# Reading a minibinder interface with an OmpA-like domain

The target was an OmpA-like domain-containing protein from *Sphingomonas*.

Target sequence: MTPAPTVTPTPPAGGTPSPSPSSTTPQPAIPALIRIFFEWDQSDLAKDAPSGLDRAVAAYNKLARSNQWEISVMIAGHTDRSGSASYNVGLSQRRADSAKAYLTAHGIPDGVIGTEAFGEFRPLVPTADGVTLRRNRRAEITFAIVPAAPAPQ

Starting minibinder: MDEELKKQLRILLIILLRAEYRYKQYKKYGKAVDFDEEEIEREADEIVENPSSFRYDDIEYPPIEEYGYSYSDDFLELIKRKIKRVIELLLEE

In silico complex, binder last:
């Protein structure tokens, strides 16, 4: 299939109609990535996990209060390189699910939370195969924030 | 052009494209395989630079539980609607 014709839109040189947002701003304070960590072969939340998860809940609630934003929450589960790759996909999914369950229990709607399972394929700290490392046994929570549709007039 | 809106578009596109790439790899290999996150990011960057090029209807998603995914159908449809809205906002300017 031929690509659509490229009318090269030369961006208008120097013609910026609004350097500042005029009526809607897409600039919320995007929450920083939050990491929580897991014990070896565990998907239950570790004792220190609620600290990060509570920050995610607070960030969500702060953004949701104004009704200006549509918020999505993405949770990526990960393992270290111990164990088989296929086992680790399942374990990473269960880790993401544990984090999701905490967030939904604390008021974030299920339908705005997505999970992904990376198994051992996205280590935070690269290691040789077979190596256990708590910093790789993690879930990462990120946000996407889109201006809400204008209210009906 | 709003740089923060472009950043949000990039995040949403990476989610959607990653789901598609993982589904295609699972269909091809029948198992979890390593994949190139940089290719997904490059494709997202290309769309951010030319948002009108994005084809909403060409993205194929896995059945929810087939490859260990835990996206609800509602979540991926929500992501697609948000992408459409952000692209419309970018193209209004």
């Amino acid at each position: 299939m031929t690509p659509a014709p490229t009318v090269t839109p030369t961006p208008p040189a120097g013609g910026t109609p609004s350097p500042s947002p005029s009526s809607t701003t897409p600039q919320p304070a995007i929450p920083a990535l939050i990491r929580i960590f897991f014990e070896w072969d565990q998907s239950d939340l570790a004792k220190d996990a609620p600290s990060g998860l509570d920050r995610a809940v607070a960030a969500y609630n702060k953004l949701a209060r104004s009704n200006q934003w549509e918020i999505s929450v993405m949770i990526a589960g990960h393992t270290d390189r111990s164990g088989s790759a296929s086992y680790n996909v399942g374990l990473s999914q269960r880790r993401a699910d544990s984090a999701k369950a905490y967030l939904t229990a604390h008021g974030i709607p299920d339908g705005v939370i997505g999970t992904e399972a990376f198994g051992e394929f996205r280590p935070l700290v690269p290691t040789a195969d077979g190596v256990t490392l708590r910093r790789n046994r993690r879930a990462e929570i990120t946000f996407a924030i889109v201006p809400a549709a204008p209210a009906p007039q | 052009m709003d740089e923060e809106l472009k950043k949000q578009l990039r995040i949403l596109l990476i989610i959607l494209l990653r789901a598609e790439y993982r589904y295609k790899q699972y269909k091809k290999y029948g198992k979890a395989v390593d994949f190139d996150e940089e290719e997904i990011e490059r494709e997202a960057d290309e769309i951010v630079e030319n948002p009108s090029s994005f084809r909403y209807d060409d993205i194929e998603y896995p059945p929810i539980e087939e490859y260990g995914y835990s996206y609800s159908d509602d979540f991926l449809e929500l992501i697609k609607r948000k992408i459409k809205r952000v692209i419309e906002l970018l193209l209004e300017e």

All structures and outcomes described here were predicted by a structural model, and none was verified by experiment.

## The loop around binder position 34 and other polar contacts

The first variant combined R22Y, D34S and G68H. In the starting design, the initial baseline, binder Arg22 in helix 1 hydrogen-bonded to the backbone of target Ala117. In the binder's loops, Asp34 lay against target Phe121 and formed a salt bridge with target Arg122, while Gly68 grazed target Gln93 and Ala117.

The combination was predicted to be harmful. None of the new residues kept a steady contact. Target Arg122 also lost its backbone hydrogen bond with binder Phe35 and sat near the like charge of binder Arg18. These polar changes probably mattered, though no single replacement could be blamed.

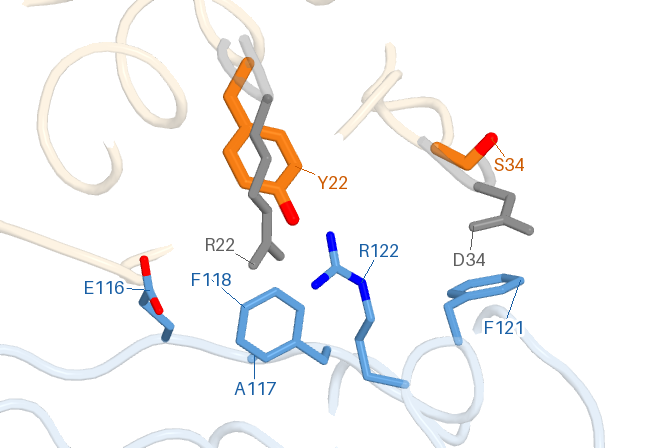
R22Y and D34S, with old side chains in gray, new ones in orange, and target Glu116, Ala117, Phe118, Phe121 and Arg122 in blue. Dashes in these pictures mark polar contacts in a single prediction; only those that persist from model to model count as bonds in the text.

Next came I11V, D34E and K82D. Binder Ile11 in helix 1 had brushed target Met74, Phe143 and Ala144, and binder Asp34 had paired with target Arg122. Binder Lys82 in helix 3 had rested against target Glu70 and Val146, hydrogen-bonding to target Ser72 and the Ile71 backbone.

This set was predicted to be very harmful, and the binder could not be placed reliably. Repulsion between the new Asp82 and target Glu70 was one plausible cause.

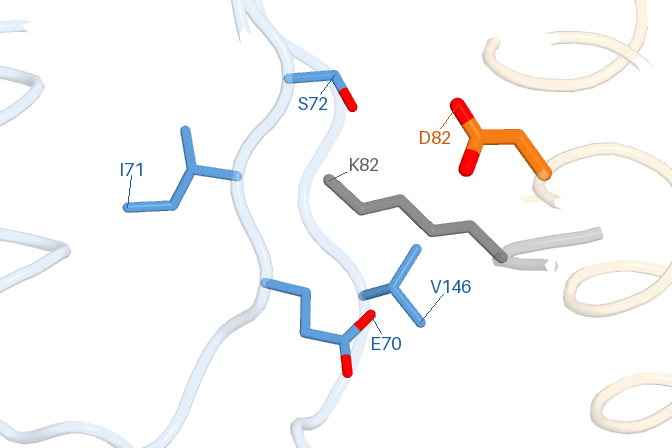
K82D, with the variant laid onto the baseline pose beside target Glu70, Ile71, Ser72 and Val146.

D34N alone removed the charge from the binder residue that met target Phe121 and Arg122. Despite preserving size, it was predicted to be harmful. Asn34 only skimmed Phe121 and made no salt bridge. Again target Arg122 lost its bond with binder Phe35 and lay near binder Arg18, suggesting that the aspartate had held it in a favorable position.

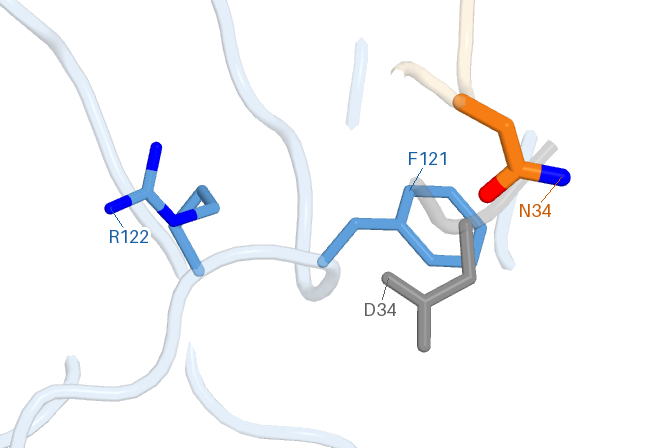
D34N beside target Phe121 and Arg122.

Another variant joined D34E, R55N and S70N, all in binder loops. Asp34 had engaged target Phe121 and Arg122, Arg55 had no lasting contact, and Ser70 had a backbone hydrogen bond with target Thr115.

Together they were predicted to be harmful. Binder Asn55 made no steady contact, while binder Asn70 met target Gln93 and hydrogen-bonded to target Asp97. Binder Glu34 still touched Phe121, but the salt bridge vanished and the same disturbances appeared around target Arg122. Position 34 therefore seemed to need aspartate's short reach as well as its charge.

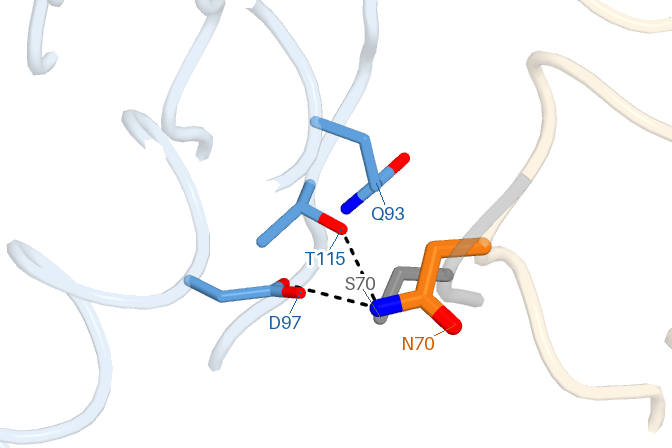
S70N with target Gln93, Asp97 and Thr115.

## Along the target's C-terminal strand and tail

L89R replaced a leucine in binder helix 3 that leaned on target Pro147, and was predicted to be harmful. Arg89 kept that contact, and binder Arg85 gained a salt bridge with target Glu70, but binder Tyr71 parted from target Gly114. A compact hydrophobic group may have suited the proline ring better than a flexible, charged one.

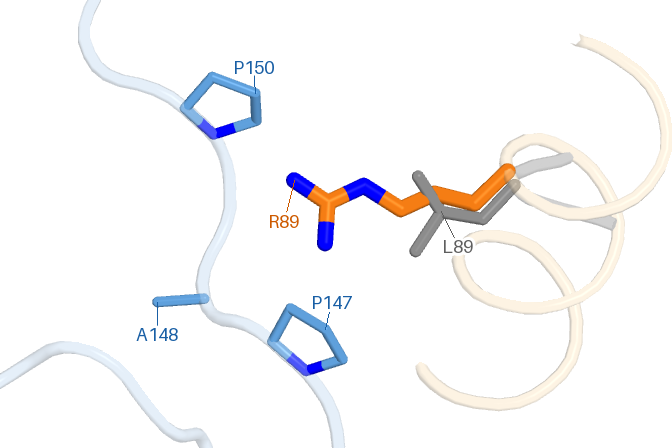
L89R near target Pro147, Ala148 and Pro150.

In binder helix 1, L12F enlarged the residue covering target Ala144. The replacement was predicted to be harmless but no improvement, so it was not kept. Phe12 reached target Val146 as well as Ala144. Binder Lys82 gained a salt bridge with target Glu70 while losing its packing there and its bond to target Ile71, so gains and losses may have cancelled.

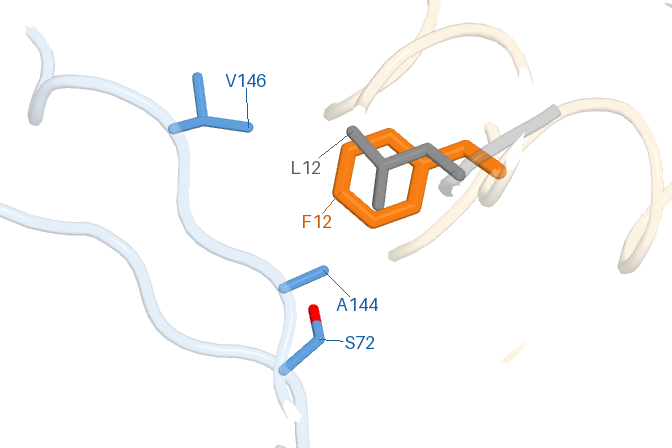
L12F with target Ser72, Ala144 and Val146.

One turn away, Q8L changed a glutamine that touched target Ile30, Ala144 and Ile145 and hydrogen-bonded to the Ile145 backbone. Leucine here was predicted to be harmful. It met only target Val146, and binder Leu12, Arg18 and Tyr71 each lost some packing. The glutamine's amide had probably helped align the helix by bonding to the strand, which a hydrocarbon side chain cannot do.

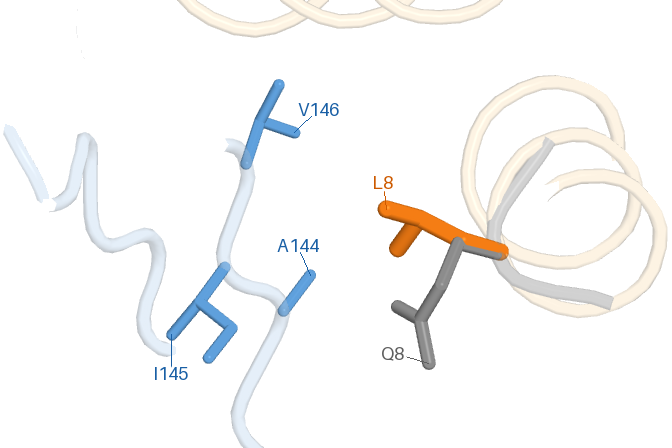
Q8L, with the old binder laid onto the new pose beside target Ala144, Ile145 and Val146.

R85L exchanged the helix 3 arginine that hydrogen-bonded to the backbone of target Ala148. The prediction was that this was harmful. Binder Leu85 scarcely reached target Pro147, and binder Gln8 slipped off target Ala144. Leucine apparently gave up a polar contact without supplying useful packing in return.

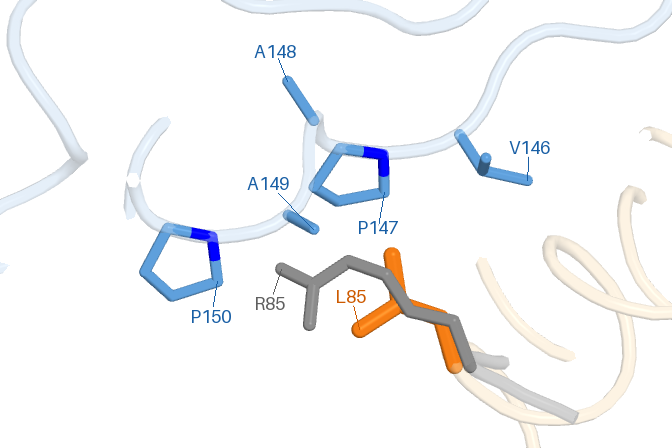
R85L alongside target Val146 through Pro150.

## Charged side chains of helix 1

E4D, R18K and V33P were made together. Binder Glu4 had touched target Gln27, and binder Arg18 had lain across target Glu116 and Phe118, forming a salt bridge with the glutamate. Val33, in a binder loop, had no consistent partner.

Although every charge was conserved, the variant was predicted to be severely harmful, and no dependable arrangement of the complex emerged. Lysine may have been a poor substitute for arginine's broad, flat end, or proline may have distorted the loop just before binder Asp34.

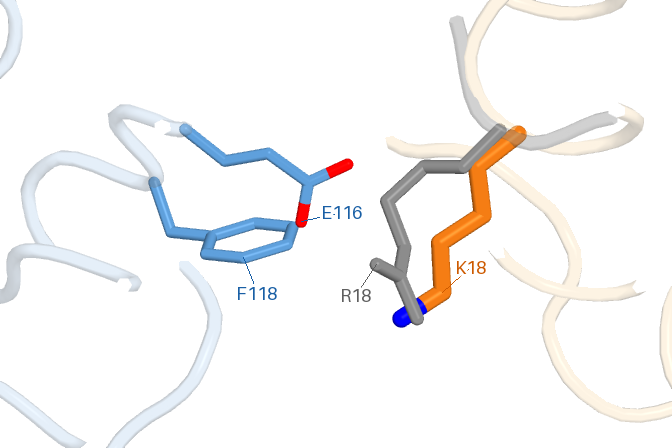
R18K with target Glu116 and Phe118.

E4R reversed the charge of the binder residue beside target Gln27. On its own, it was predicted to be harmful. Arg4 made only glancing contact with Gln27, and this small change did not clearly explain the result.

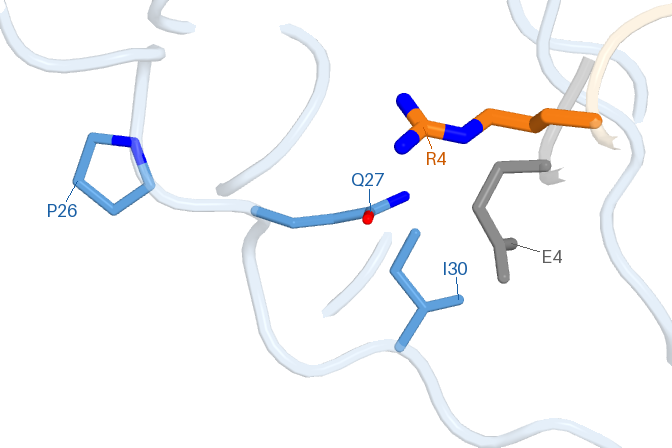
E4R near target Pro26, Gln27 and Ile30.

## Helix 3 against the target's sheet

A32L, K82L and R85I put larger or more hydrophobic groups at the interface. Ala32, in a binder loop, had lightly touched target Val89. Binder Lys82 had hydrogen-bonded to target Ile71 and Ser72, and binder Arg85 to target Ala148.

The variant was predicted to be very harmful, leaving the binder's placement uncertain. R85L had already suggested a cost for removing Arg85, and Leu82 probably added to it by leaving polar groups on the target strand without a partner.

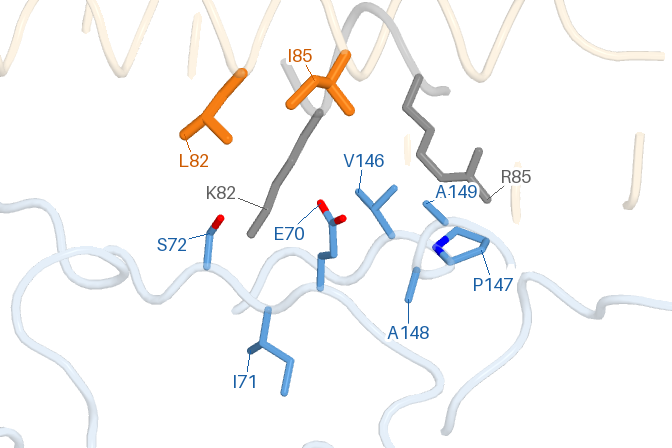
K82L and R85I, laid onto the baseline pose near target Glu70 through Ser72 and Val146 through Ala149.

D2S, D74E and K82Q altered the start of helix 1 and parts of helix 3. Binder Asp2 and Asp74 had lacked steady contacts, whereas binder Lys82 had sat among target Glu70, Ile71, Ser72 and Val146.

This variant was predicted to be very helpful and became the baseline. Binder Ser2 stayed free, and binder Glu74 reached target Gly111. Binder Gln82 kept the packing and the Ser72 bond, but now hydrogen-bonded to the backbone of target Glu70. Elsewhere, binder Gly68 formed a backbone-to-backbone bond with target Ala117, and binder Glu4 bonded to target Gln27. Target Glu116 gained contact with binder Tyr69 but lost its hydrogen bond to binder Tyr71.

Glutamine can both donate and accept hydrogen bonds without burying a charge, which may have suited this site. Its contribution could not be separated from those of the other replacements.

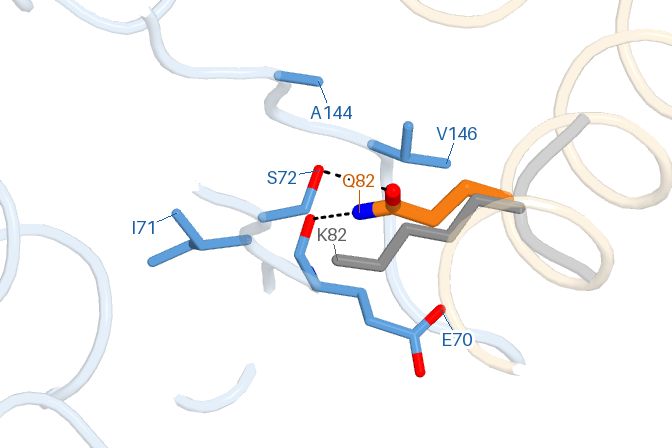
K82Q among target Glu70, Ile71, Ser72, Ala144 and Val146.

M1V, Y69L and L78M were applied to this baseline. Binder Met1 had grazed target Ser23, the loop residue Tyr69 had rested on target Glu116, and Leu78 in helix 3 had spanned target Glu70, Ser72 and Val112.

The replacements were predicted to be harmful. Binder Val1 and Leu69 held no steady contacts, and Met78 kept only target Ser72 and Val112. Binder Gln8 and Tyr71 gained contacts, but binder Glu4, Glu74 and Gln82 lost their newly acquired ones. Either the missing aromatic ring or the more flexible methionine could have loosened the fit.

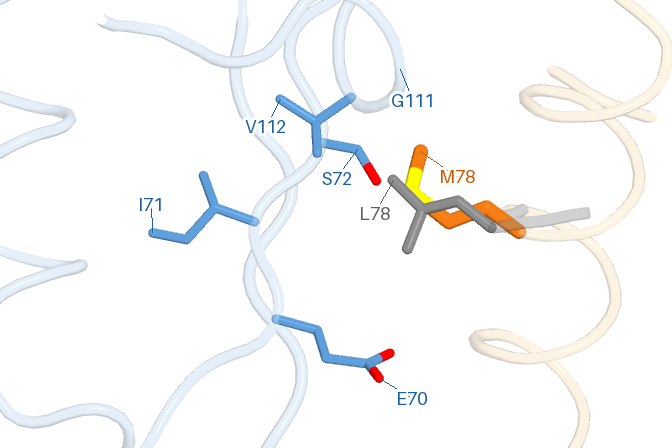
L78M with target Glu70, Ile71, Ser72, Gly111 and Val112.

R18N, Y71N and Q82W followed. Binder Arg18 had engaged target Glu116 and Phe118, binder Tyr71 had covered target Met74, and binder Gln82 had hydrogen-bonded to target Glu70 and Ser72.

Predicted to be severely harmful, the variant had no convincing docked position. The short asparagines probably sacrificed a salt bridge and packing, while tryptophan may have crowded a polar site. Any of these could have dominated.

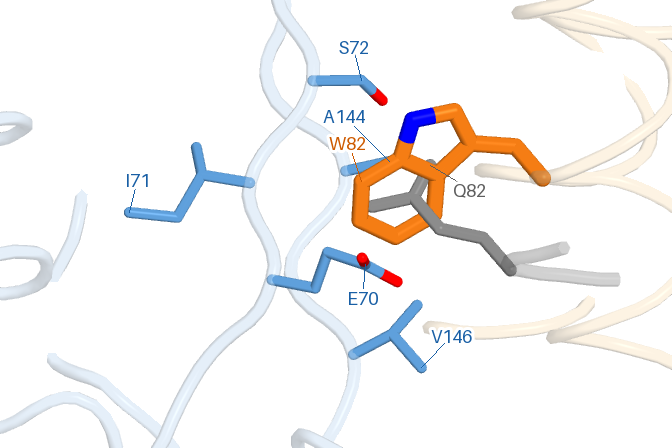
Q82W, laid onto the baseline pose among target Glu70, Ile71, Ser72, Ala144 and Val146.

## The edges of the interface

E37Y replaced the glutamate in binder helix 2 that formed a salt bridge with target Arg122. It was predicted to be harmless, with no real gain, and the baseline stood. Tyr37 lay against target Phe118 and Arg122, and binder Glu4, Lys7 and Gln8 gained contact with target Ile30. This packing may have offset the loss of the salt bridge and of hydrogen bonds from binder Glu4 and Arg85.

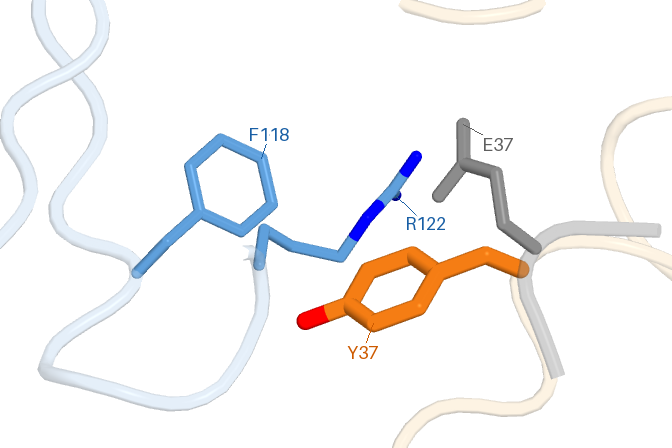
E37Y beside target Phe118 and Arg122.

L5W enlarged a residue early in binder helix 1 that touched target Pro147. The tryptophan was predicted to be helpful and was carried forward. It contacted both Pro28 and Pro147 of the target, and aromatic faces often pack favorably against proline rings, a likely reason for the gain. Binder Tyr71 also met target Glu116, and binder Gln82 bonded to the backbone of target Ala144. Binder Glu4 and Arg85 lost their hydrogen bonds, and Arg85 left target Val146, so those contacts seemed dispensable here.

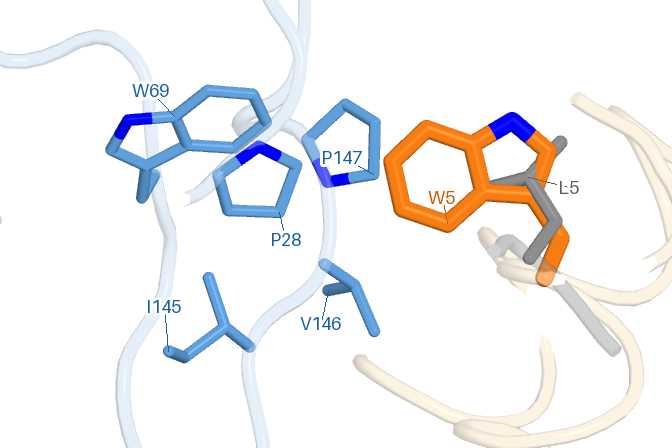
L5W with target Pro28, Trp69, Ile145, Val146 and Pro147.

S70N was then made alone, at the binder loop position whose backbone bonded to that of target Thr115. The change was predicted to be harmless, leaving the design about level, and was not kept. Asn70 retained the bond, presumably because it involved only main-chain atoms. This pointed toward D34E in the earlier variant containing both, although the baseline had since changed.

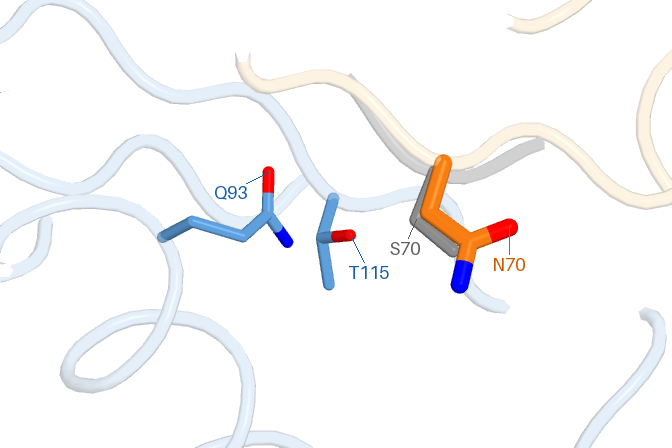
S70N beside target Gln93 and Thr115.

## The interface as a whole

The best design carried D2S, L5W, D74E and K82Q. It was predicted to be far better than the starting design, with a confidently modelled interface.

Final sequence: MSEEWKKQLRILLIILLRAEYRYKQYKKYGKAVDFDEEEIEREADEIVENPSSFRYDDIEYPPIEEYGYSYSDEFLELIKRQIKRVIELLLEE

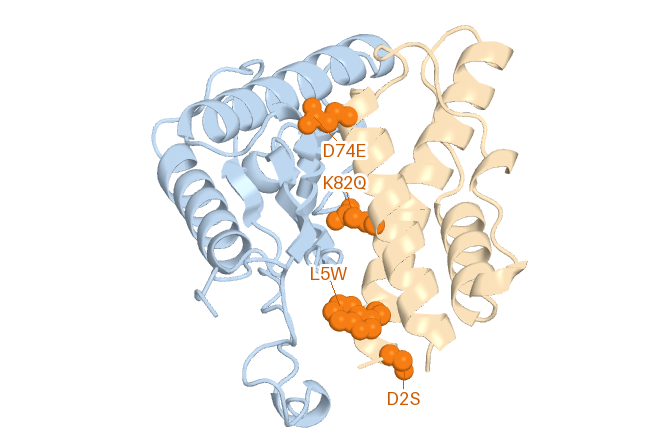
The final complex, with the target in pale blue, the binder in pale orange, and side chains that differ from the start as orange spheres.

The predictions favored a binder that met the target's exposed backbone with hydrogen bonds. Glutamine suited binder position 8, opposite target Ile145, and position 82, among target Glu70, Ser72 and Ala144, although Gln82 was never tested apart from Ser2 and Glu74. The backbone at binder positions 68 and 70 paired with target Ala117 and Thr115.

The preferred charges were aspartate at binder position 34, facing target Arg122, and, on evidence from combined replacements, arginines at 18 and 22 near target Glu116. For packing, the predictions favored tryptophan at binder position 5 and leucine at 89 against the target's prolines. Binder Ile15, Tyr71, Phe75 and Leu78 covered the patch around target Met74 and Val112. Binder positions 12 and 37 tolerated aromatic rings, and 70 tolerated asparagine.

The predictions argued against neutralizing or lengthening binder Asp34, placing arginine at 4 or 89, or placing leucine at 8 or 85. Aspartate, leucine and tryptophan at 82 each appeared in a very harmful combination and deserve caution. Overall, they favored keeping polar side chains where the target offered hydrogen bonds, and adding bulk where it offered a nonpolar surface to cover.